# Designing a minibinder against a LytR/AlgR family response regulator

The starting design is a helical minibinder of 66 residues, set against a LytR/AlgR family response regulator transcription factor from Bacteroidota, possibly just one domain of it. All structures and effects described here are computed predictions of the interface, not measurements.

Target sequence: MEFPVSGNSFVVADAGINNYVGKRSFLVHKRNKYYTVPTDQVAYFYISHEIPVLVTYDRQEYFVNYSLESLQQMLTGRQFYRLNRQYLVSFNAIKEIEHYFARKLLVALTIPTKEKLLVSKEKASSFLKWLENR

Starting design: SDKELDSMFRVLKKFPGIKTADQFLDKMMYVIKEEGINPSQDFYDDLENFDDMDFEELISLYKKSQ

Here is the predicted structure of the unmutated complex.
């Protein structure tokens, strides 16, 4: 499927992949200031005391007014994966994966997290496939 | 720090007669209630699917930690 585009050298076409779709930045508020945070600077989102938090690669944290479910709809599933109920992580943030007891996976990110990031045994295969399909 | 694994080890230490996953789950739920632990829903979901193979692995890890 092809779309007309200005500049006539660019096609946003679905051959099963659309890398251009999705929210590209966040307007966030902290200490009486607004910031624009590009999505490619986002390492992960997590839930802190029932409030979604955006975490950047330089380890800044911002509250956001989107549930993790809504964020999954706004962001590309190619770039962000829902590890569990508490964490939605960028592909680029994932440093390594190792086996954990009970057939789970332990995920280490390039920046620290407050908790160990575990993928359930039920999701492990899907997650590894998601990592590979690039 | 392995918060999940540490909490499971405490159950095994407190109840050394556990032999099966079902017995472990009964005692884990008891400890959660008595100690006022507030585990995540992900932890409860994992416990629901915890079987005797997983329990044997837990026992092995516990013995290595002693």

The binder's Glu4, Leu5 and Met8 in helix 1, with Glu57 and Leu61 in helix 4, gather around the target's Phe101, while binder Asp2 hydrogen-bonds to target Tyr100. Much of the remaining site is positively charged. The binder's Asp42 and Asp45 form salt bridges with the target's Arg85, Glu4 and Asp46 with its Lys104, and Asp51 and Asp54 with its Arg103 and Lys121.

Each round applies mutations to the best design so far and is compared with it.

Round 1. E4D with D46S makes predicted affinity fall sharply. The model cannot place this variant reliably. Both original side chains pair with target Lys104, and shortening one acid while removing the other may leave that lysine poorly matched.

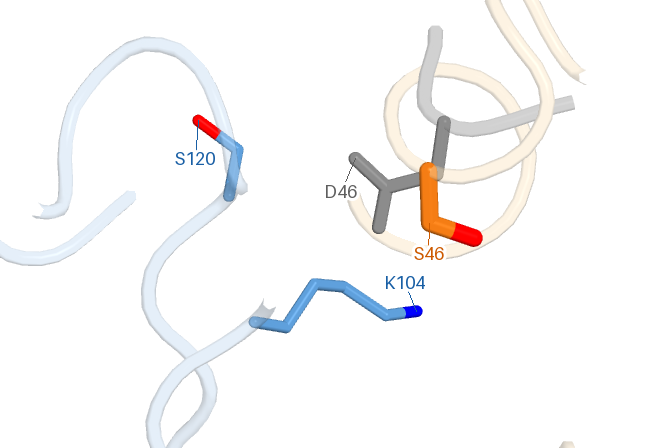
D46S laid onto the earlier design's pose near target Lys104 and Ser120, with the old side chain gray, the new one orange and target residues blue. Only one of the repeated predictions is pictured each time, with dashes for its possible hydrogen bonds; a bond that most other predictions lack is treated as absent in the text.

Round 2. With E4D and M53E, the design is far less likely to bind, by the model. No dependable pose emerges. Aspartate may be too short to copy Glu4's reach to target Phe101 and Lys104, but helix 4 also loses the methionine lying against target Arg103, so the cause is unclear.

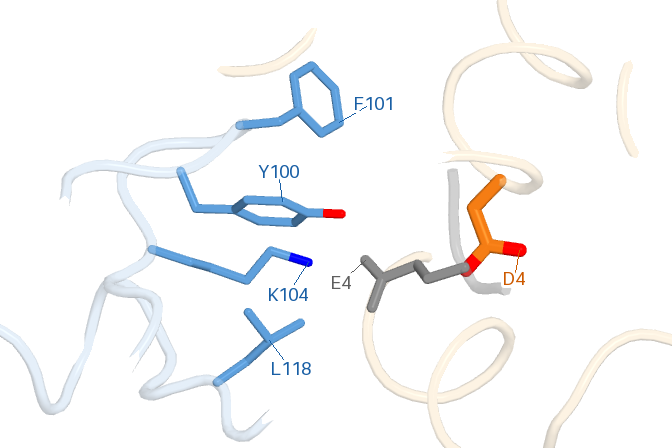
E4D with target Tyr100, Phe101, Lys104 and Leu118.

Round 3. E4D and D46E send computed binding far down. Again the placement is uncertain, although both charges survive. Side-chain length may therefore matter near target Lys104. E4D is common to all three losses, which makes it suspect, though it has not been tested alone.

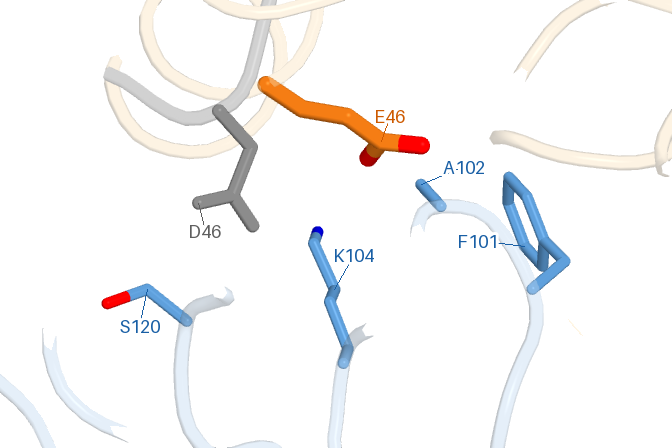
D46E with target Phe101, Ala102, Lys104 and Ser120.

Round 4. D46S plus E57M brings a large decrease in predicted affinity. The model finds no convincing arrangement. Serine cannot form Asp46's salt bridge to target Lys104, and methionine's side chain cannot replace Glu57's hydrogen bond to the backbone of target Ala102. Either loss could matter.

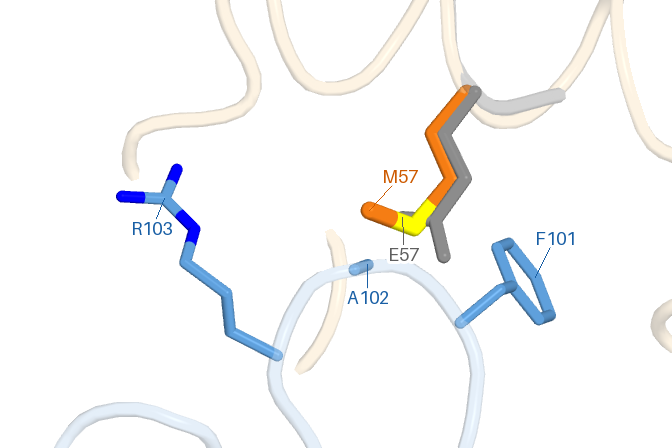
E57M laid onto the earlier design's pose, with target Phe101, Ala102 and Arg103.

Round 5. After Q41E and L58D, computed binding drops steeply. The complex is too uncertain to read. Originally, Gln41 rests against target Arg85 and Leu58 only grazes target Phe101. Aspartate is a poor helix former and is costly to bury, so it may disturb helix 4.

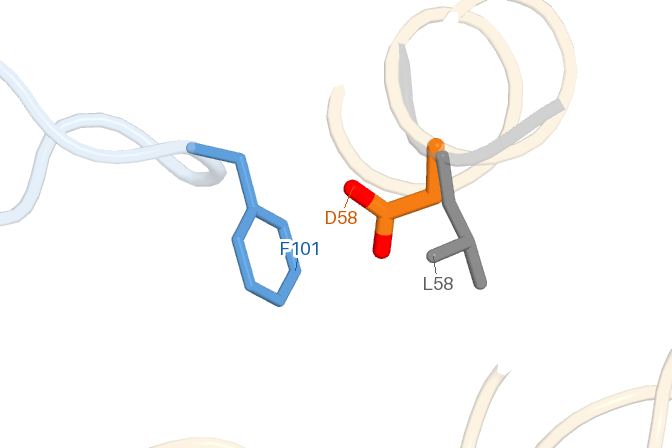
L58D laid onto the earlier design's pose, with target Phe101.

Round 6. S1Q together with M53I increases predicted affinity. Ser1 brushes target Lys116, whereas Gln1 makes no lasting contact, and Ile53 lies against target Arg103 much as methionine does. These contacts do not explain the gain. Both mutations are carried forward.

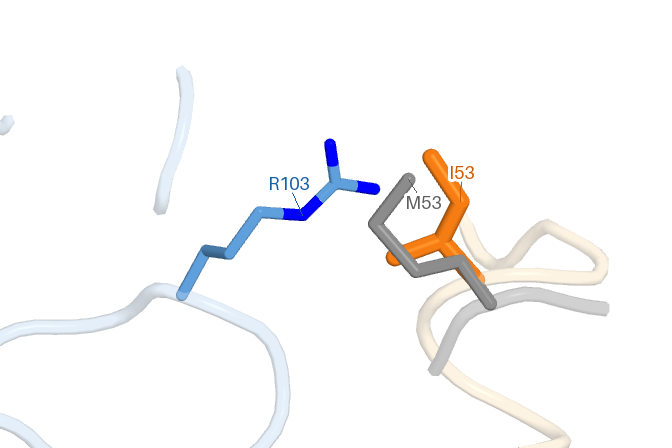
M53I with target Arg103.

Round 7. E4F and D42S leave computed binding about level. Phe4 trades a salt bridge to target Lys104 for contact with target Tyr100 and Phe101. Ser42 gives up target Arg85 and hydrogen-bonds to target Glu115. Nearby, binder Glu48 picks up Arg85 as Gln41 lets go, and binder Asp46 swaps its Lys104 salt bridge for a backbone hydrogen bond. Gains and losses seem to cancel, and neither mutation is kept.

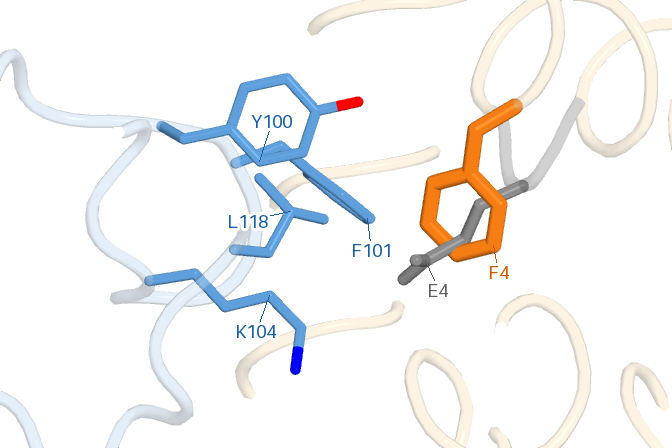
E4F with target Tyr100, Phe101, Lys104 and Leu118.

Round 8. L5I with D45N makes the design less likely to bind, by the model. Ile5 still touches target Phe101, but neutral Asn45 loses the salt bridge to target Arg85. The binder's Asp2, Glu4 and Asp42 also lose contacts. The missing charge is a plausible cause, though branched isoleucine could also shift helix 1.

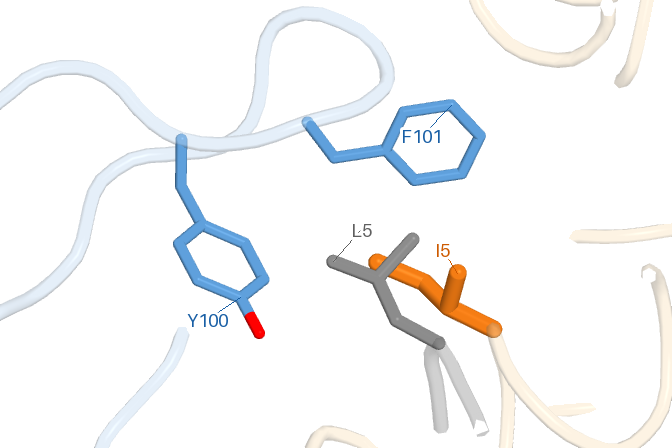
L5I with target Tyr100 and Phe101.

Round 9. Under A21K and Q41E, computed binding goes up. Position 21, in helix 2, has no consistent contact with the target before or after. Glu41 keeps glutamine's contact with target Arg85 and adds a salt bridge, the likeliest source of the gain. This also points to L58D as the trouble in round 5. Both mutations join the best design so far.

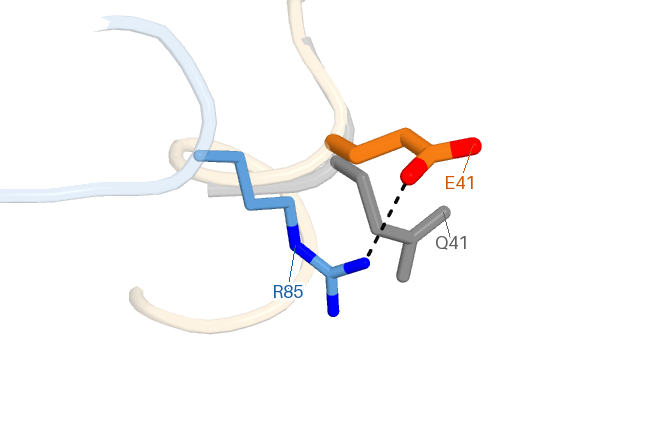
Q41E with target Arg85.

Round 10. Q1E and D54E decrease predicted affinity greatly. Position 1 skims target Lys116 either way. Glu54 retains aspartate's contact with target Ala102 and its salt bridges to target Arg103 and Lys121, and now also leans on that lysine. The contacts offer no clear explanation, though the longer side chain may fit less comfortably.

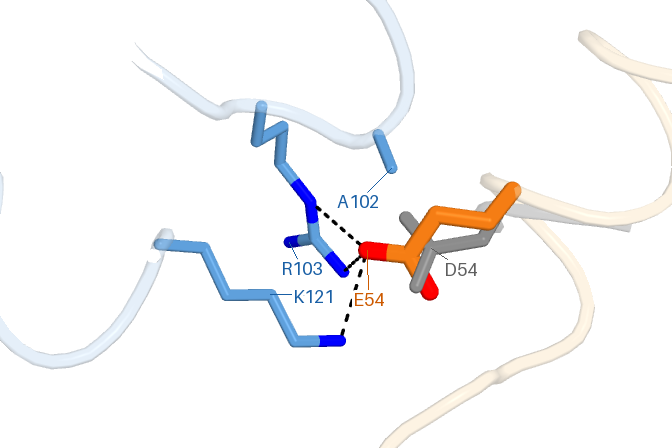
D54E with target Ala102, Arg103 and Lys121.

Round 11. Predicted affinity is essentially unchanged by Q1M and I53E. Met1 makes fuller contact with target Lys116, and Glu53 adds a salt bridge while still lying along target Arg103. Extra contacts need not pay, perhaps because an exposed salt bridge competes with water. The pair is set aside.

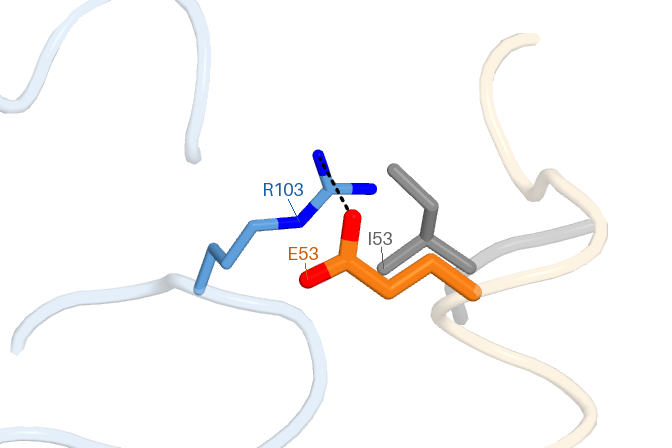
I53E with target Arg103.

Round 12. Combining D46F with I53E makes the design more likely to bind, by the model. Phe46 replaces the salt bridge to target Lys104 with nonpolar contact across target Phe101, Ala102 and Lys104, while Glu53 again pairs with target Arg103. Binder Glu41 gains a backbone hydrogen bond to target Arg85, although binder Glu4 loses Lys104 and binder Phe50 loses Phe101. Since I53E brought no net gain alongside Q1M, the new ring probably contributes most, by covering greasy surface that includes the lysine's carbon chain. Both mutations are kept.

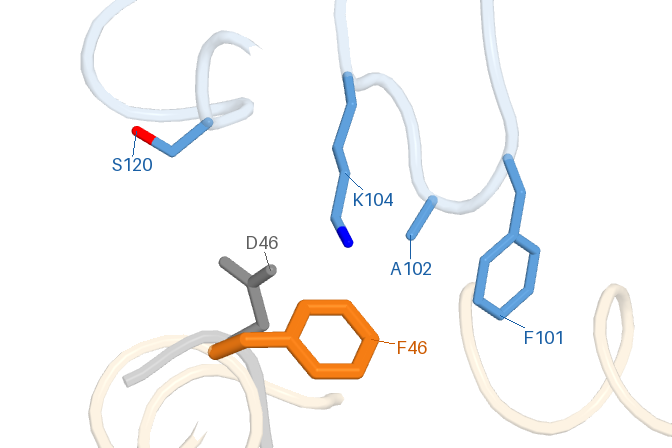
D46F with target Phe101, Ala102, Lys104 and Ser120.

Round 13. N49S and D54N cause a steep fall in computed binding. The model cannot settle on a pose. Asn49 normally touches target Glu122 and makes a backbone hydrogen bond to target Lys121, while Asp54 bridges target Arg103 and Lys121. Asparagine preserves Asp54's size but removes its charge, which may be the greater loss.

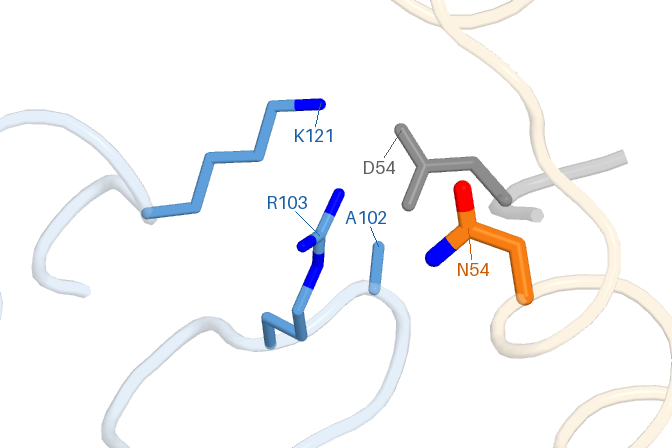
D54N with target Ala102, Arg103 and Lys121.

Round 14. With D2S and E53Q, predicted affinity decreases substantially. Ser2 loses the hydrogen bond to target Tyr100 and hardly reaches the ring. Gln53 stays against target Arg103, with a hydrogen bond in place of the salt bridge. Binder Glu41 and Asp42 also lose hydrogen bonds to target Arg85. Uncharged residues have served at position 53 before, so Asp2 may matter more, but the two effects are not separated.

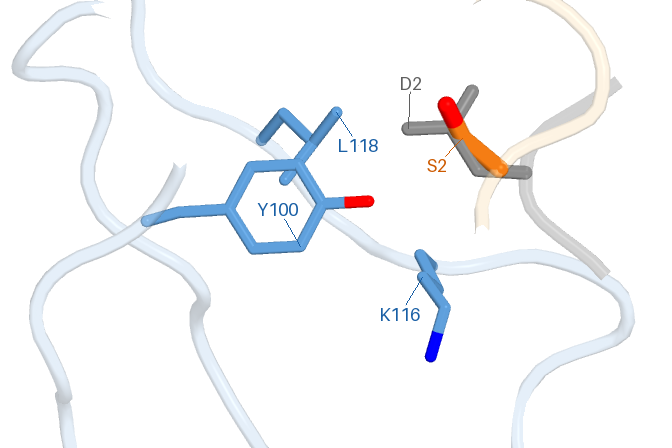
D2S with target Tyr100, Lys116 and Leu118.

Round 15. D42E and F46D leave the design much less likely to bind, by the model. Glu42 touches target Asn84 and Arg85 and keeps the hydrogen bond to the arginine's backbone, but loses the salt bridge. Asp46 regains its salt bridge to target Lys104 at the cost of the ring's broad contact. Earlier contacts of binder Glu4, Asn49 and Phe50 return without making up the difference. This fits a benefit from Phe46, though D42E may share the blame.

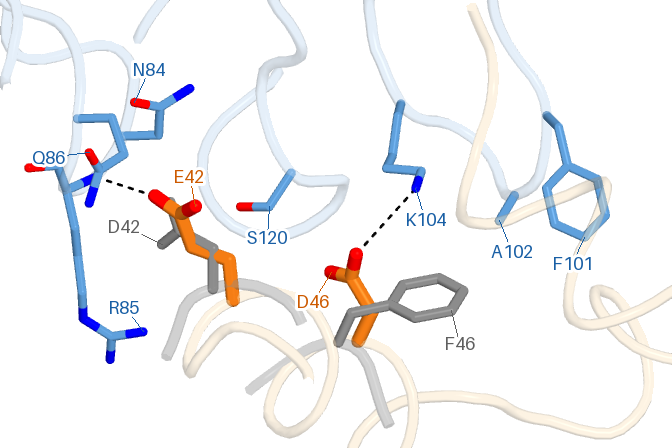
D42E and F46D with target Asn84, Arg85, Gln86, Phe101, Ala102, Lys104 and Ser120.

Round 16. Computed binding goes far down with F46W and E57K. No trustworthy pose remains. Tryptophan may be too bulky for the space Phe46 fills. Lys57 cannot accept a hydrogen bond from the backbone of target Ala102, and it brings positive charge to an already basic surface.

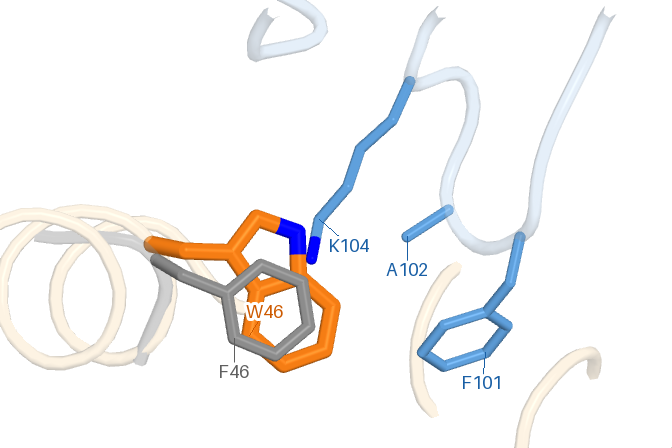
F46W laid onto the earlier design's pose, with target Phe101, Ala102 and Lys104.

The best design overall comes from round 12. It carries S1Q, A21K, Q41E, D46F and M53E, the last reached by way of isoleucine. Its predicted affinity is far higher than the starting design's, and its interface is modelled with confidence.

Final design: QDKELDSMFRVLKKFPGIKTKDQFLDKMMYVIKEEGINPSEDFYDFLENFDDEDFEELISLYKKSQ

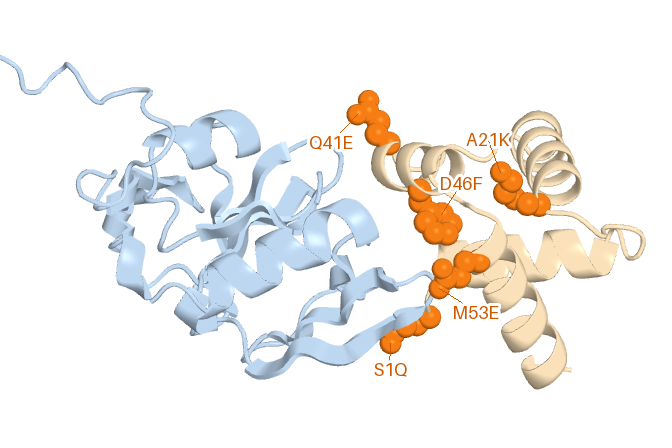
The whole final complex, with the target pale blue, the binder pale orange and the side chains that differ from the start as orange spheres.

For this target, the predictions favor a nonpolar patch flanked by acids. The binder's Leu5, Met8, Leu58 and Leu61 meet target Phe101, and a phenylalanine at binder position 46 extends that patch over target Ala102 and Lys104. Binder Glu41, Asp42 and Asp45 surround target Arg85, while binder Asp51 and Asp54 hold target Arg103 and Lys121. Binder position 53 accepts either isoleucine or glutamate against Arg103. The binder's Asp2, Asn49 and Glu57 supply hydrogen bonds to the target's Tyr100, Lys121 and Ala102, respectively.

Because the mutations come in pairs, the cautions are inferences. The predictions disfavor shortening binder Glu4 to aspartate, lengthening Asp42 or Asp54, and removing the acids at positions 2, 45, 54 or 57. They also argue against aspartate at 58 and tryptophan at 46. Matching the target's positive charge appears useful, provided each acid has the right reach and the surface around target Phe101 stays covered.